Reading an antibody interface on CitS

A methionine sits in a loop between two strands of the sensor protein CitS from Halalkalibacterium halodurans, its nonpolar side chain just ahead of a pair of aspartates in the sequence. CitS is the target here, and the binder is an antibody Fv.

Target sequence: AQTHEFSNKLNTISGFLQLGKIDEAVDFIQKERKIQQEWIHFFIERVNDPTVSAVLLGKISQAQELGIDVDIDPSSQLLTPLQERQQELLVTMIGNLLENAFDALLASGIENKKIYISFTDMGDDFIFEVEDNGPGIPPQLMESIFEEGFSTKEGTHRGFGLALVKKAVHELGGAIFLEEGELGGACFVLTIPKHE

Starting design: VH: EVQLVESGGGLVQPGGSLRLSCAASGFTFSNYAIHWVRQAPGKGLEWVARISWSGGYTRYADSVKGRFTISADTSKNTAYLQMNSLRAEDTAVYYCARGGFRYPLDYWGQGTLVTVSS VL: DIQMTQSPSSLSASVGDRVTITCRASQSIYSYVAWYQQKPGKAPKLLIYKASSLESGVPSRFSGSRSGTDFTLTISSLQPEDFATYYCQQYYSWPLTFGQGTKVEIK

Backbone model:
């Protein structure tokens, strides 16, 4: 996934250069470096797990390419060490929750697409929240969105993202909740106990 | 169809122990938590403890921490509250309720009375 | 811990009256407030969640609202079956906390 994002950025730079748009190429490079440095600095201070940091950085970069504005609550922290299995499953869950938010926002036609992320390791749990300003989830679908194969898209595809998150959080002894977001979209909340 | 049925209440002396049960049915347990809420005679509601159905994630009120243990047996669809070192102030009707993090307590059982008295 | 300060502690009203019960949170809790009705000898029953959403099967005379950290339960036309004690409750963060309750007595 990160290899495809890197290749896409190289292609964009190459495209500007081939069209003789040198100032645009320079601006693109400077924006990407500054944005990545600001996020890297945040994650060095607030997230003590390099694998979780990498997935968040990768998803933030992907969101920028999709025209989605991502904010992280500035009080977020994940400084408590993760067990190996917690790290593996949390990375999967974060990725799938963010992909779900991307899909909902892209399908919605909403002009100002936004995702809000909050996480904490204060107390006995790791808590992760992912909120979007998309269409939300109708109450009658709240139980079905976690079922294997659920999809609101037409076609023969089977949706596995949220079902995988539910299975993963269950393995860690945690839970996932769906709430209406403050912005009218979906808010998924993961709770994961620190100790088994 | 959602049902929560408490059992195991009774009279117990100070310092004693009692185990409450909450039999649950009619919903997908992994999406919810089971809570215990108590109400002393003539008083208001006090949250006591919660457990995630799926994995033993637990939280306790300070007033019971170290004395009470919440657990669940998914094969029996039942949550338990083990109450040790009971005190007179633990006398209450104990309700179990379905809820979750940032999710309301939307279904409640009818309660079971615990009386701690000499 | 988030304190929920509920008022009044009791009130008396006649059938048909408009009744308002208030609850103030000690910090921002967004709209994560529920209201419960409890009749004597019975378990609490959820009336309102997310500050203003009516639970299924609850009569439309019940409503909830939010202004900042102040929350209000309103009964637009009190009925004899509304004699009960009402509790607000925040469910934004642990520990869950309830207001002290408001006993509504029908004259």
């Amino acid at each position: 996934a990160q290899t495809h994002e890197f290749s896409n950025k190289l292609n964009t730079i190459s495209g500007f250069l081939q069209l003789g748009k040198i100032d645009e190429a320079v601006d693109f490079i400077q924006k990407e470096r500054k944005i990545q440095q600001e996020w890297i600095h945040f994650f060095i201070e607030r997230v003590n797990d390099p694998t979780v940091s990498a997935v968040l950085l990768g998803k933030i970069s992907q969101a920028q390419e999709l025209g989605i504005d991502v904010d992280i609550d500035p009080s977020s922290q994940l400084l408590t060490p993760l067990q190996e299995r917690q790290q593996e499953l949390l990375v999967t869950m974060i990725g799938n929750l963010l992909e779900n938010a991307f899909d909902a926002l892209l399908a919605s036609g909403i002009e100002n697409k936004k995702i809000y992320i909050s996480f904490t390791d204060m107390g006995d749990d790791f808590i992760f929240e992912v909120e979007d300003n998309g269409p939300g989830i109708p109450p009658q679908l709240m139980e079905s969105i976690f079922e294997e194969g659920f999809s609101t898209k037409e076609g023969t595809h089977r949706g596995f993202g949220l079902a995988l998150v539910k299975k993963a959080v269950h393995e860690l002894g945690g839970a996932i909740f769906l709430e209406e977001g403050e912005l009218g979209g979906a808010c998924f909340v993961l709770t994961i106990p620190k100790h088994e | 169809e959602v049902q929560l049925v408490e059992s195991g209440g009774g009279l117990v002396q100070p310092g004693g122990s009692l185990r409450l049960s909450c039999a649950a049915s009619g919903f997908t347990f992994s999406n919810y938590a089971i809570h215990w809420v108590r109400q002393a005679p003539g008083k208001g509601l006090e949250w006591v403890a919660r457990i995630s159905w799926s994995g033993g994630y637990t939280r306790y009120a300070d007033s019971v921490k170290g004395r009470f243990t919440i657990s669940a047996d998914t094969s029996k669809n039942t949550a338990y509250l083990q109450m040790n070192s009971l005190r007179a102030e633990d006398t209450a009707v104990y309700y179990c309720a379905r809820g979750g993090f940032r999710y309301p307590l939307d279904y409640w059982g009818q309660g079971t009375l615990v009386t701690v008295s000499s | 811990d988030i304190q929920m300060t509920q008022s009044p502690s009791s009130l008396s009203a006649s059938v048909g009256d408009r009744v308002t019960i208030t609850c103030r949170a000690s910090q921002s809790i967004y709209s994560y407030v529920a209201w419960y009705q409890q009749k004597p000898g019975k378990a609490p029953k959820l009336l309102i969640y997310k500050a203003s959403s009516l639970e299924s099967g609850v009569p439309s005379r019940f409503s909830g609202s939010r202004s900042g950290t102040d929350f209000t339960l309103t009964i637009s036309s009190l009925q004899p079956e509304d004699f009960a004690t009402y509790y607000c409750q925040q469910y934004y963060s642990w520990p869950l906390t309830f207001g002290q309750g408001t006993k509504v007595e029908i004259k």

Every structure and every shift in binding below is computed, with no measurement to confirm it. Numbering runs sequentially along each chain, not by an antibody scheme. Each step modifies the template, meaning the best design so far. The first template is the starting design, which has no reliable placement on CitS.

Step 1. Would you keep or drop heavy-chain G55H/F101I?

Prediction: It makes no difference; binding stays equally poor. Adding histidine to CDR-H2 and trading a CDR-H3 ring for a branched side chain leaves the binder without a convincing pose.

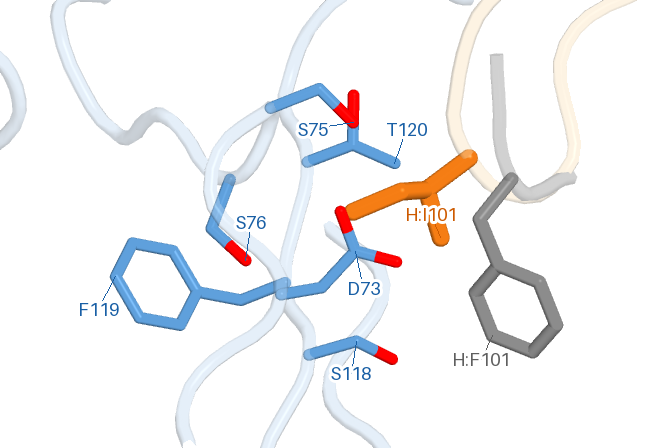
Heavy-chain F101I, with the old side chain gray, the new one orange, and target residues including Asp73, Ser75 and Phe119 blue. In every panel, a dashed line is a polar contact in that particular model; the text counts only contacts that most of the models share.

Step 2. Does light-chain S28R/K50A make a weaker binder?

Prediction: Not weaker, just equally poor. A positive charge appears in CDR-L1 and another leaves CDR-L2, but placement remains uncertain.

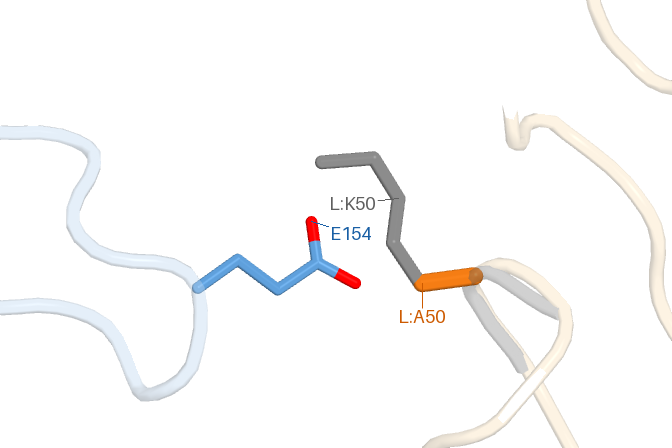
Light-chain K50A with target Glu154.

Step 3. True or false: heavy-chain S52Y with light-chain K50A/E55Q binds less tightly than the template?

Prediction: False; the two are similarly poor. An extra ring and two fewer charges yield no dependable contacts.

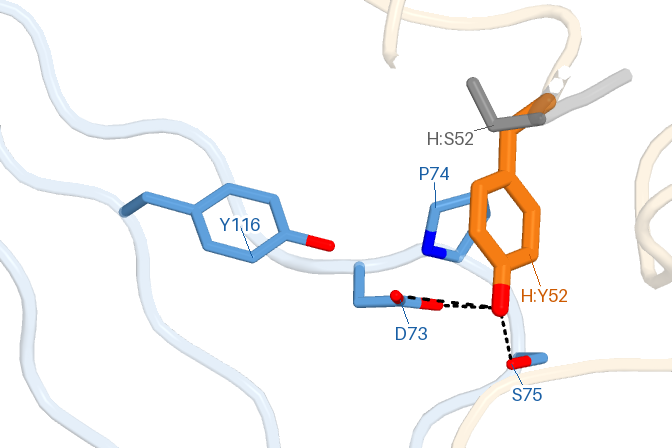
Heavy-chain S52Y with target Asp73, Pro74, Ser75 and Tyr116.

Step 4. Does heavy-chain N31R with light-chain K50A make the binder stick better?

Prediction: No, binding stays as poor as before. With arginine in CDR-H1, the antibody still finds no definite site.

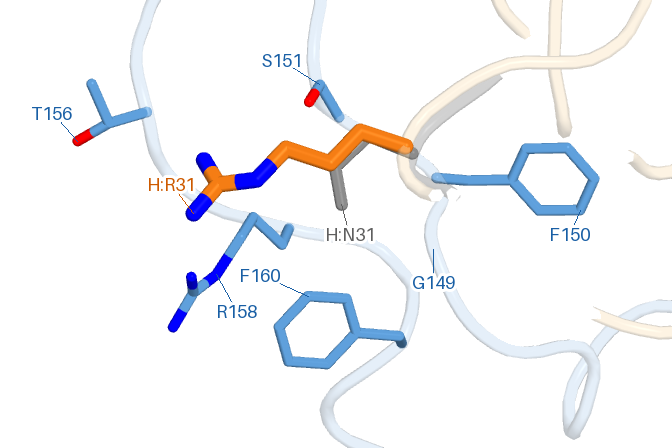
Heavy-chain N31R with target Phe150, Arg158 and Phe160.

Step 5. Is heavy-chain N31A/Y57S one to keep or to drop?

Prediction: Either way, binding remains poor. Shrinking both side chains settles no pose, and the starting design remains the template.

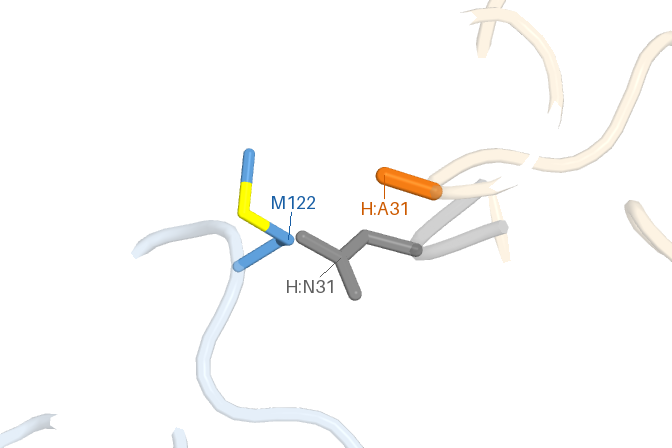
Heavy-chain N31A with target Met122.

Step 6. Might heavy-chain S54R with light-chain K50A weaken binding?

Prediction: No, it strengthens it, and this variant becomes the template. A credible pose emerges, with heavy-chain Arg54 against target Trp39 and Asp71, and light-chain Ala50 grazing target Met122. Arginine plausibly suits that aromatic and acidic pair, while alanine may leave room for the methionine. K50A brings no gain in its earlier combinations, which points to Arg54 or to the two together.

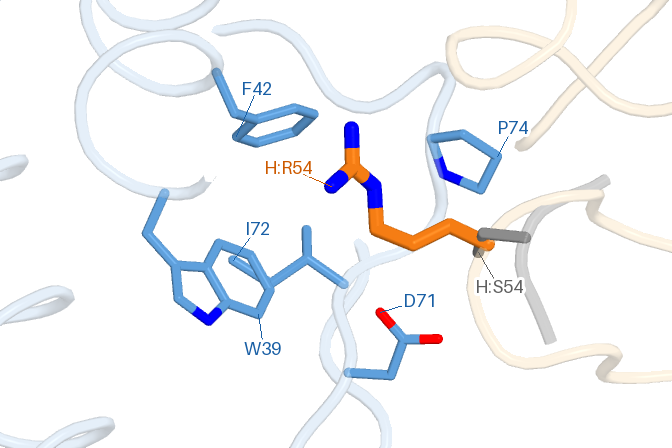
Heavy-chain S54R with target Trp39, Asp71 and Pro74.

Step 7. True or false: heavy-chain R54S/G56K loosens binding?

Prediction: True. Heavy-chain Arg54 gives up its packing on target Trp39 and Asp71, and the pose becomes uncertain. A lysine replacing nearby Gly56, which has no lasting contact, apparently cannot stand in for it.

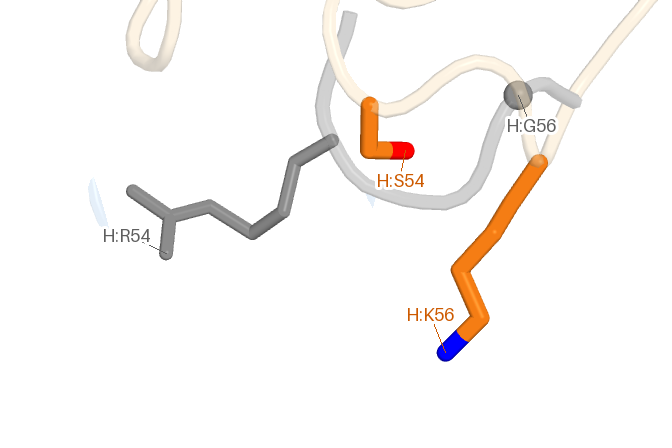
Heavy-chain R54S/G56K, with no target residue near enough to draw.

Step 8. Does heavy-chain Y32V improve the hold on CitS?

Prediction: No, it worsens it. Heavy-chain Tyr32 only brushes target Arg46 and Pro74, yet with valine the binder has no reliable placement. Such light contacts do not explain the loss; the ring may support the antibody's own loops.

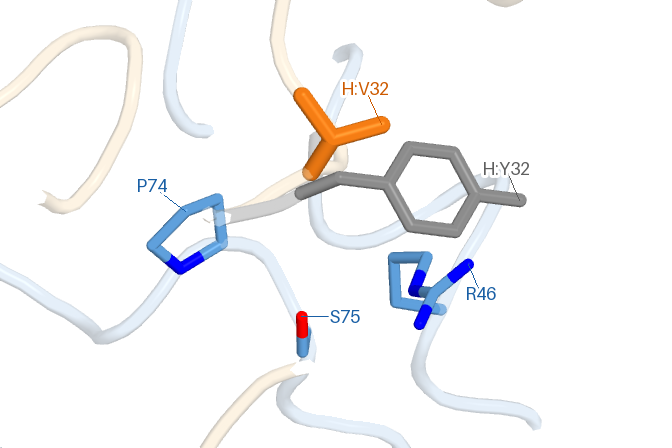
Heavy-chain Y32V with target Arg46, Pro74 and Ser75.

Step 9. Would you keep or drop heavy-chain N31D/R54S?

Prediction: Drop it; binding suffers. In the template, heavy-chain Asn31 hydrogen-bonds to target Glu45 and, through its backbone, to target Arg46. The variant has no trustworthy pose. Aspartate might repel Glu45, but losing heavy-chain Arg54 could be enough.

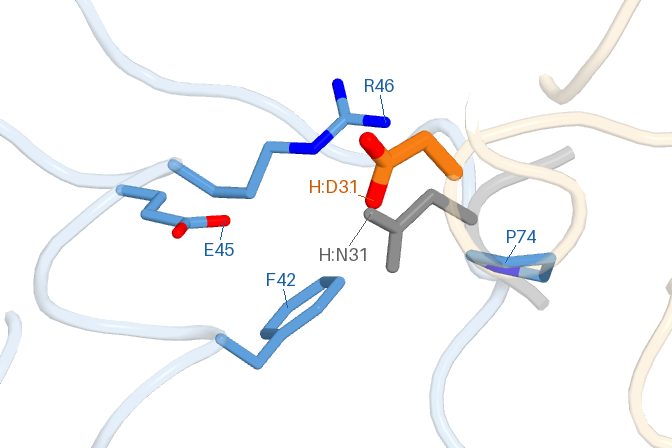
Heavy-chain N31D with target Phe42, Glu45 and Arg46.

Step 10. Does heavy-chain R54S with light-chain S93R give a weaker binder?

Prediction: Probably, yes. Light-chain Ser93 has no stable contact to lose, and the pose again becomes doubtful when heavy-chain Arg54 goes. The pattern suggests that this template leans on that arginine.

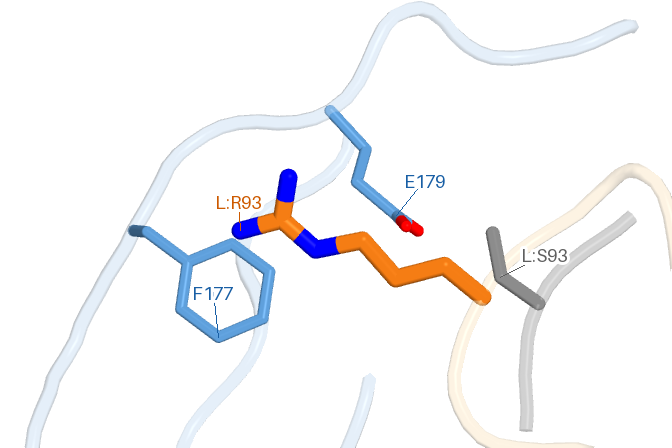
Light-chain S93R with target Phe177 and Glu179.

Step 11. True or false: heavy-chain A33H/G55K/F101W binds less tightly than the template?

Prediction: False; it binds far more tightly and becomes the template. Where heavy-chain Phe101 merely skims the surface, Trp101 lies against target Ser118, Phe119, Thr120, Ile127 and Glu129, and its backbone hydrogen-bonds to target Ser75. Heavy-chain His33 makes a hydrogen bond to target Asp73 that alanine lacks, while Lys55 loses glycine's backbone bond to target Asp71.

Elsewhere, heavy-chain Arg50 switches its salt bridge from target Asp73 to Glu182, and heavy-chain Arg102 pairs with target Glu179. Closer seating on the strands likely helps, though no single substitution can claim the gain.

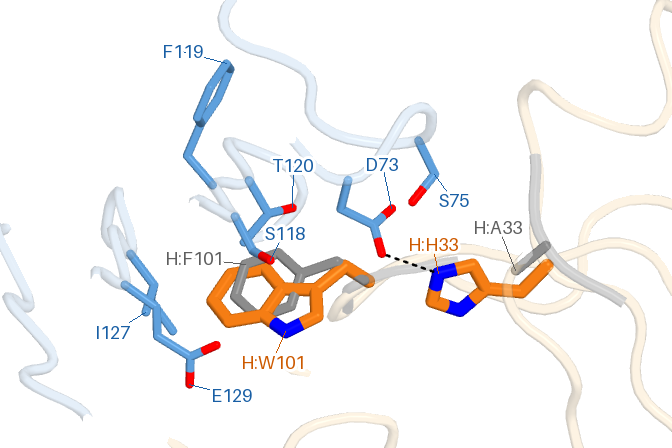
Heavy-chain A33H/F101W with target Asp73, Ser75, Phe119, Ile127 and Glu129.

Step 12. Does heavy-chain R54K with light-chain Y32I make the binder stick better?

Prediction: No, binding is far worse. Light-chain Tyr32 covers target Thr120, Met122, Gly123 and Ile127 and hydrogen-bonds to the Asp125 backbone; isoleucine retains only Ile127. Heavy-chain Lys54 hardly reaches target Asp71, losing arginine's salt bridge there and its packing on Pro74. Either loss could matter, since preserving charge or nonpolar character need not preserve shape.

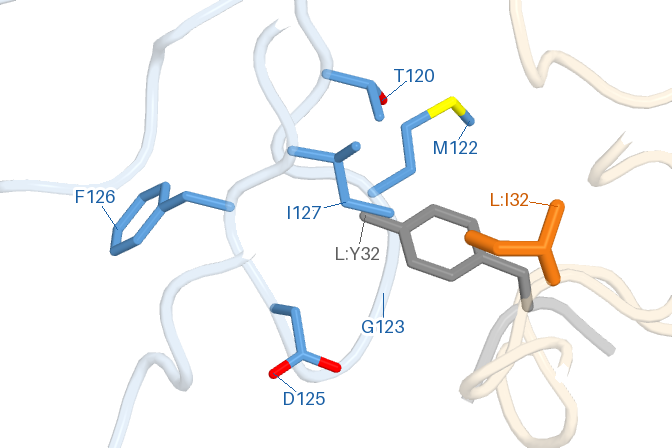
Light-chain Y32I with target Met122, Gly123, Asp125 and Ile127.

Step 13. Keep or drop heavy-chain R54S/W101F/Y103W with light-chain S53Y?

Prediction: Drop it; binding declines. Heavy-chain Ser54 reduces the salt bridge with target Asp71 to a hydrogen bond, and Phe101 meets tryptophan's partners with a smaller ring. Heavy-chain Arg102 leaves target Thr120, while heavy-chain Lys55 approaches the like charge of target Lys114. These costs seem to outweigh new contacts from heavy-chain Trp103 to target Ser75 and Gln77, and from light-chain Tyr53 to target Asp124.

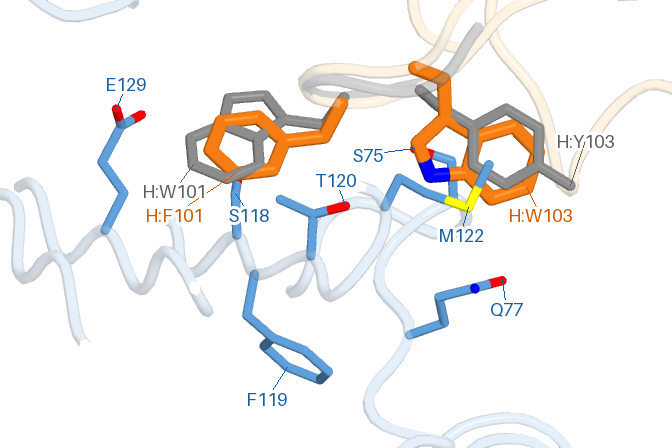
Heavy-chain W101F/Y103W with target Ser75, Gln77, Phe119 and Met122.

Step 14. Does heavy-chain N31D/K55H/W101Y with light-chain S53K/Y91H weaken the binder?

Prediction: No, it is stronger and becomes the template. On the heavy chain, Asp31 gains a salt bridge to target Arg46, and His55 rests on target Asp71 and Tyr116, where lysine makes no steady contact. Heavy-chain Tyr101 preserves the strand packing and adds a hydrogen bond to target Glu129, a good match for a hydroxyl.

Light-chain Lys53 bonds to the backbone of target Met122 as light-chain His91 gives up such a bond. Together the gains appear to offset Lys53's proximity to target Lys194 and the loss of heavy-chain Arg54's salt bridge.

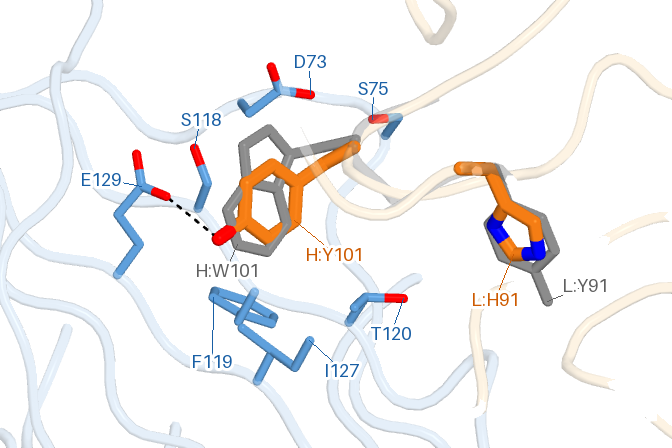
Heavy-chain W101Y and light-chain Y91H with target Ser75, Phe119, Ile127 and Glu129.

Step 15. True or false: heavy-chain H33R reduces affinity?

Prediction: True. Arginine forms a salt bridge with target Asp73 in place of histidine's hydrogen bond and packing. However, heavy-chain Asp31 loses its bonds to target Arg46 and Ser75, and heavy-chain Ser52 its bond to target Tyr116. The longer side chain may displace its neighbours.

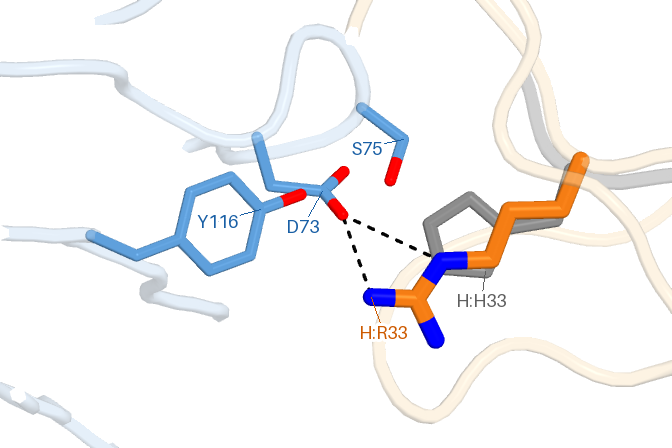
Heavy-chain H33R with target Asp73, Ser75 and Tyr116.

Step 16. Does heavy-chain W53P/Y103W tighten binding?

Prediction: Yes, slightly, and both substitutions carry forward. Heavy-chain Trp103 lies against target Ser75 and Met122, giving up tyrosine's hydrogen bonds to the Ser75 backbone and Gln77. Heavy-chain Asp31 trades its salt bridge for packing on target Pro74. Heavy-chain position 53 has no lasting target contact before or after, so any contribution from proline is presumably through loop shape.

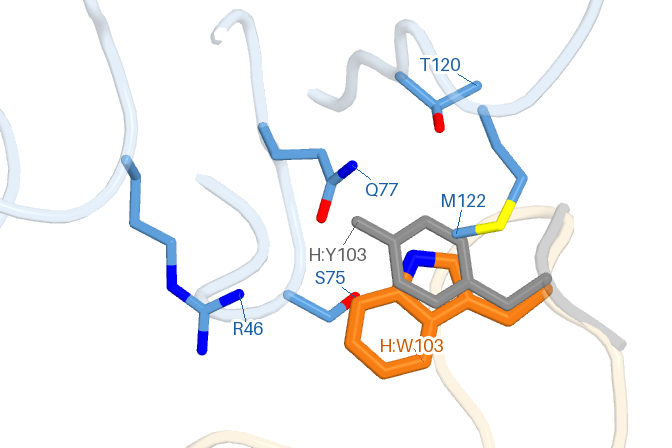
Heavy-chain Y103W with target Ser75, Gln77 and Met122.

Step 17. Would you keep or drop heavy-chain S30V/Y57N/W103M?

Prediction: Either way; binding hardly shifts, and the template stays. Heavy-chain Val30 grazes target Pro74 just as serine does. Heavy-chain Asn57 loses the ring's contacts with target Tyr116 and Leu183 but hydrogen-bonds to Glu182, perhaps compensating. Heavy-chain Met103 still meets target Met122, though not Ser75.

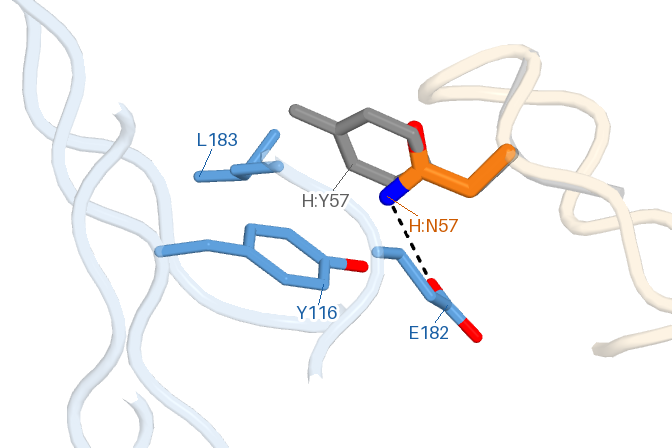
Heavy-chain Y57N with target Tyr116, Glu182 and Leu183.

Step 18. Is the binder weaker with heavy-chain H33K/R54V/H55Y?

Prediction: Not weaker, just about equivalent, so the template stays. Heavy-chain Lys33 replaces histidine's hydrogen bond to target Asp73 with a salt bridge. Heavy-chain Tyr55 keeps the packing on target Asp71 and Tyr116 and moves its hydrogen bond to the Ile72 backbone. Heavy-chain Val54 covers target Pro74 as arginine does, suggesting that charge there is now dispensable.

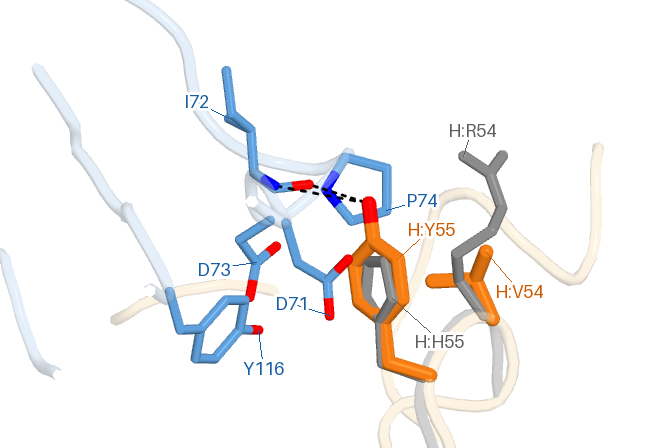
Heavy-chain R54V/H55Y with target Asp71, Ile72, Pro74 and Tyr116.

The best design overall comes from step 16 and is predicted to bind far better than the start, with a confidently modelled interface. It carries heavy-chain N31D/A33H/W53P/S54R/G55H/F101Y/Y103W and light-chain K50A/S53K/Y91H.

Final design: VH: EVQLVESGGGLVQPGGSLRLSCAASGFTFSDYHIHWVRQAPGKGLEWVARISPRHGYTRYADSVKGRFTISADTSKNTAYLQMNSLRAEDTAVYYCARGGYRWPLDYWGQGTLVTVSS VL: DIQMTQSPSSLSASVGDRVTITCRASQSIYSYVAWYQQKPGKAPKLLIYAASKLESGVPSRFSGSRSGTDFTLTISSLQPEDFATYYCQQHYSWPLTFGQGTKVEIK

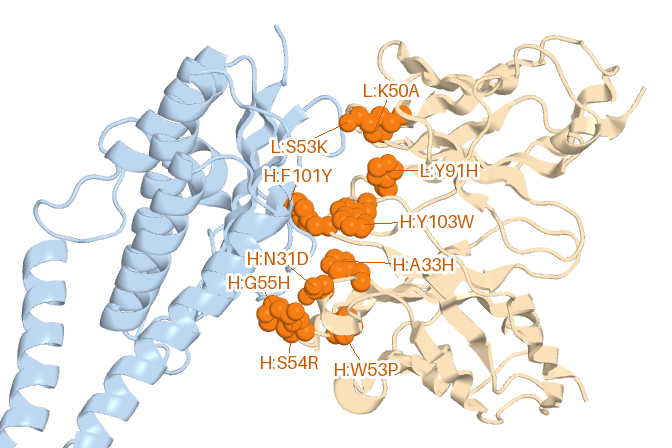
The final complex, with the target pale blue, the binder pale orange, and side chains that differ from the start as orange spheres.

The predictions favor aromatic side chains over the target's strands and Met122 loop: tyrosine or tryptophan at heavy-chain 101, tyrosine at light-chain 32, and tryptophan at heavy-chain 103, where methionine also appears acceptable. Beside these, they favor heavy-chain arginines at 50, 59 and 102 facing target Glu182, Glu129 and Glu179.

Along target Asp71 to Ser75, they favor histidine at heavy-chain 33, a ring at 55, and a side chain at 54 that covers target Pro74. Lysine at 33 and valine at 54 are tolerated in combination. They disfavor heavy-chain Arg33 and, on an early template, heavy-chain Val32. Variants that restore heavy-chain Ser54, or pair heavy-chain Lys54 with light-chain Ile32, also fare worse, although none of those substitutions is tested alone.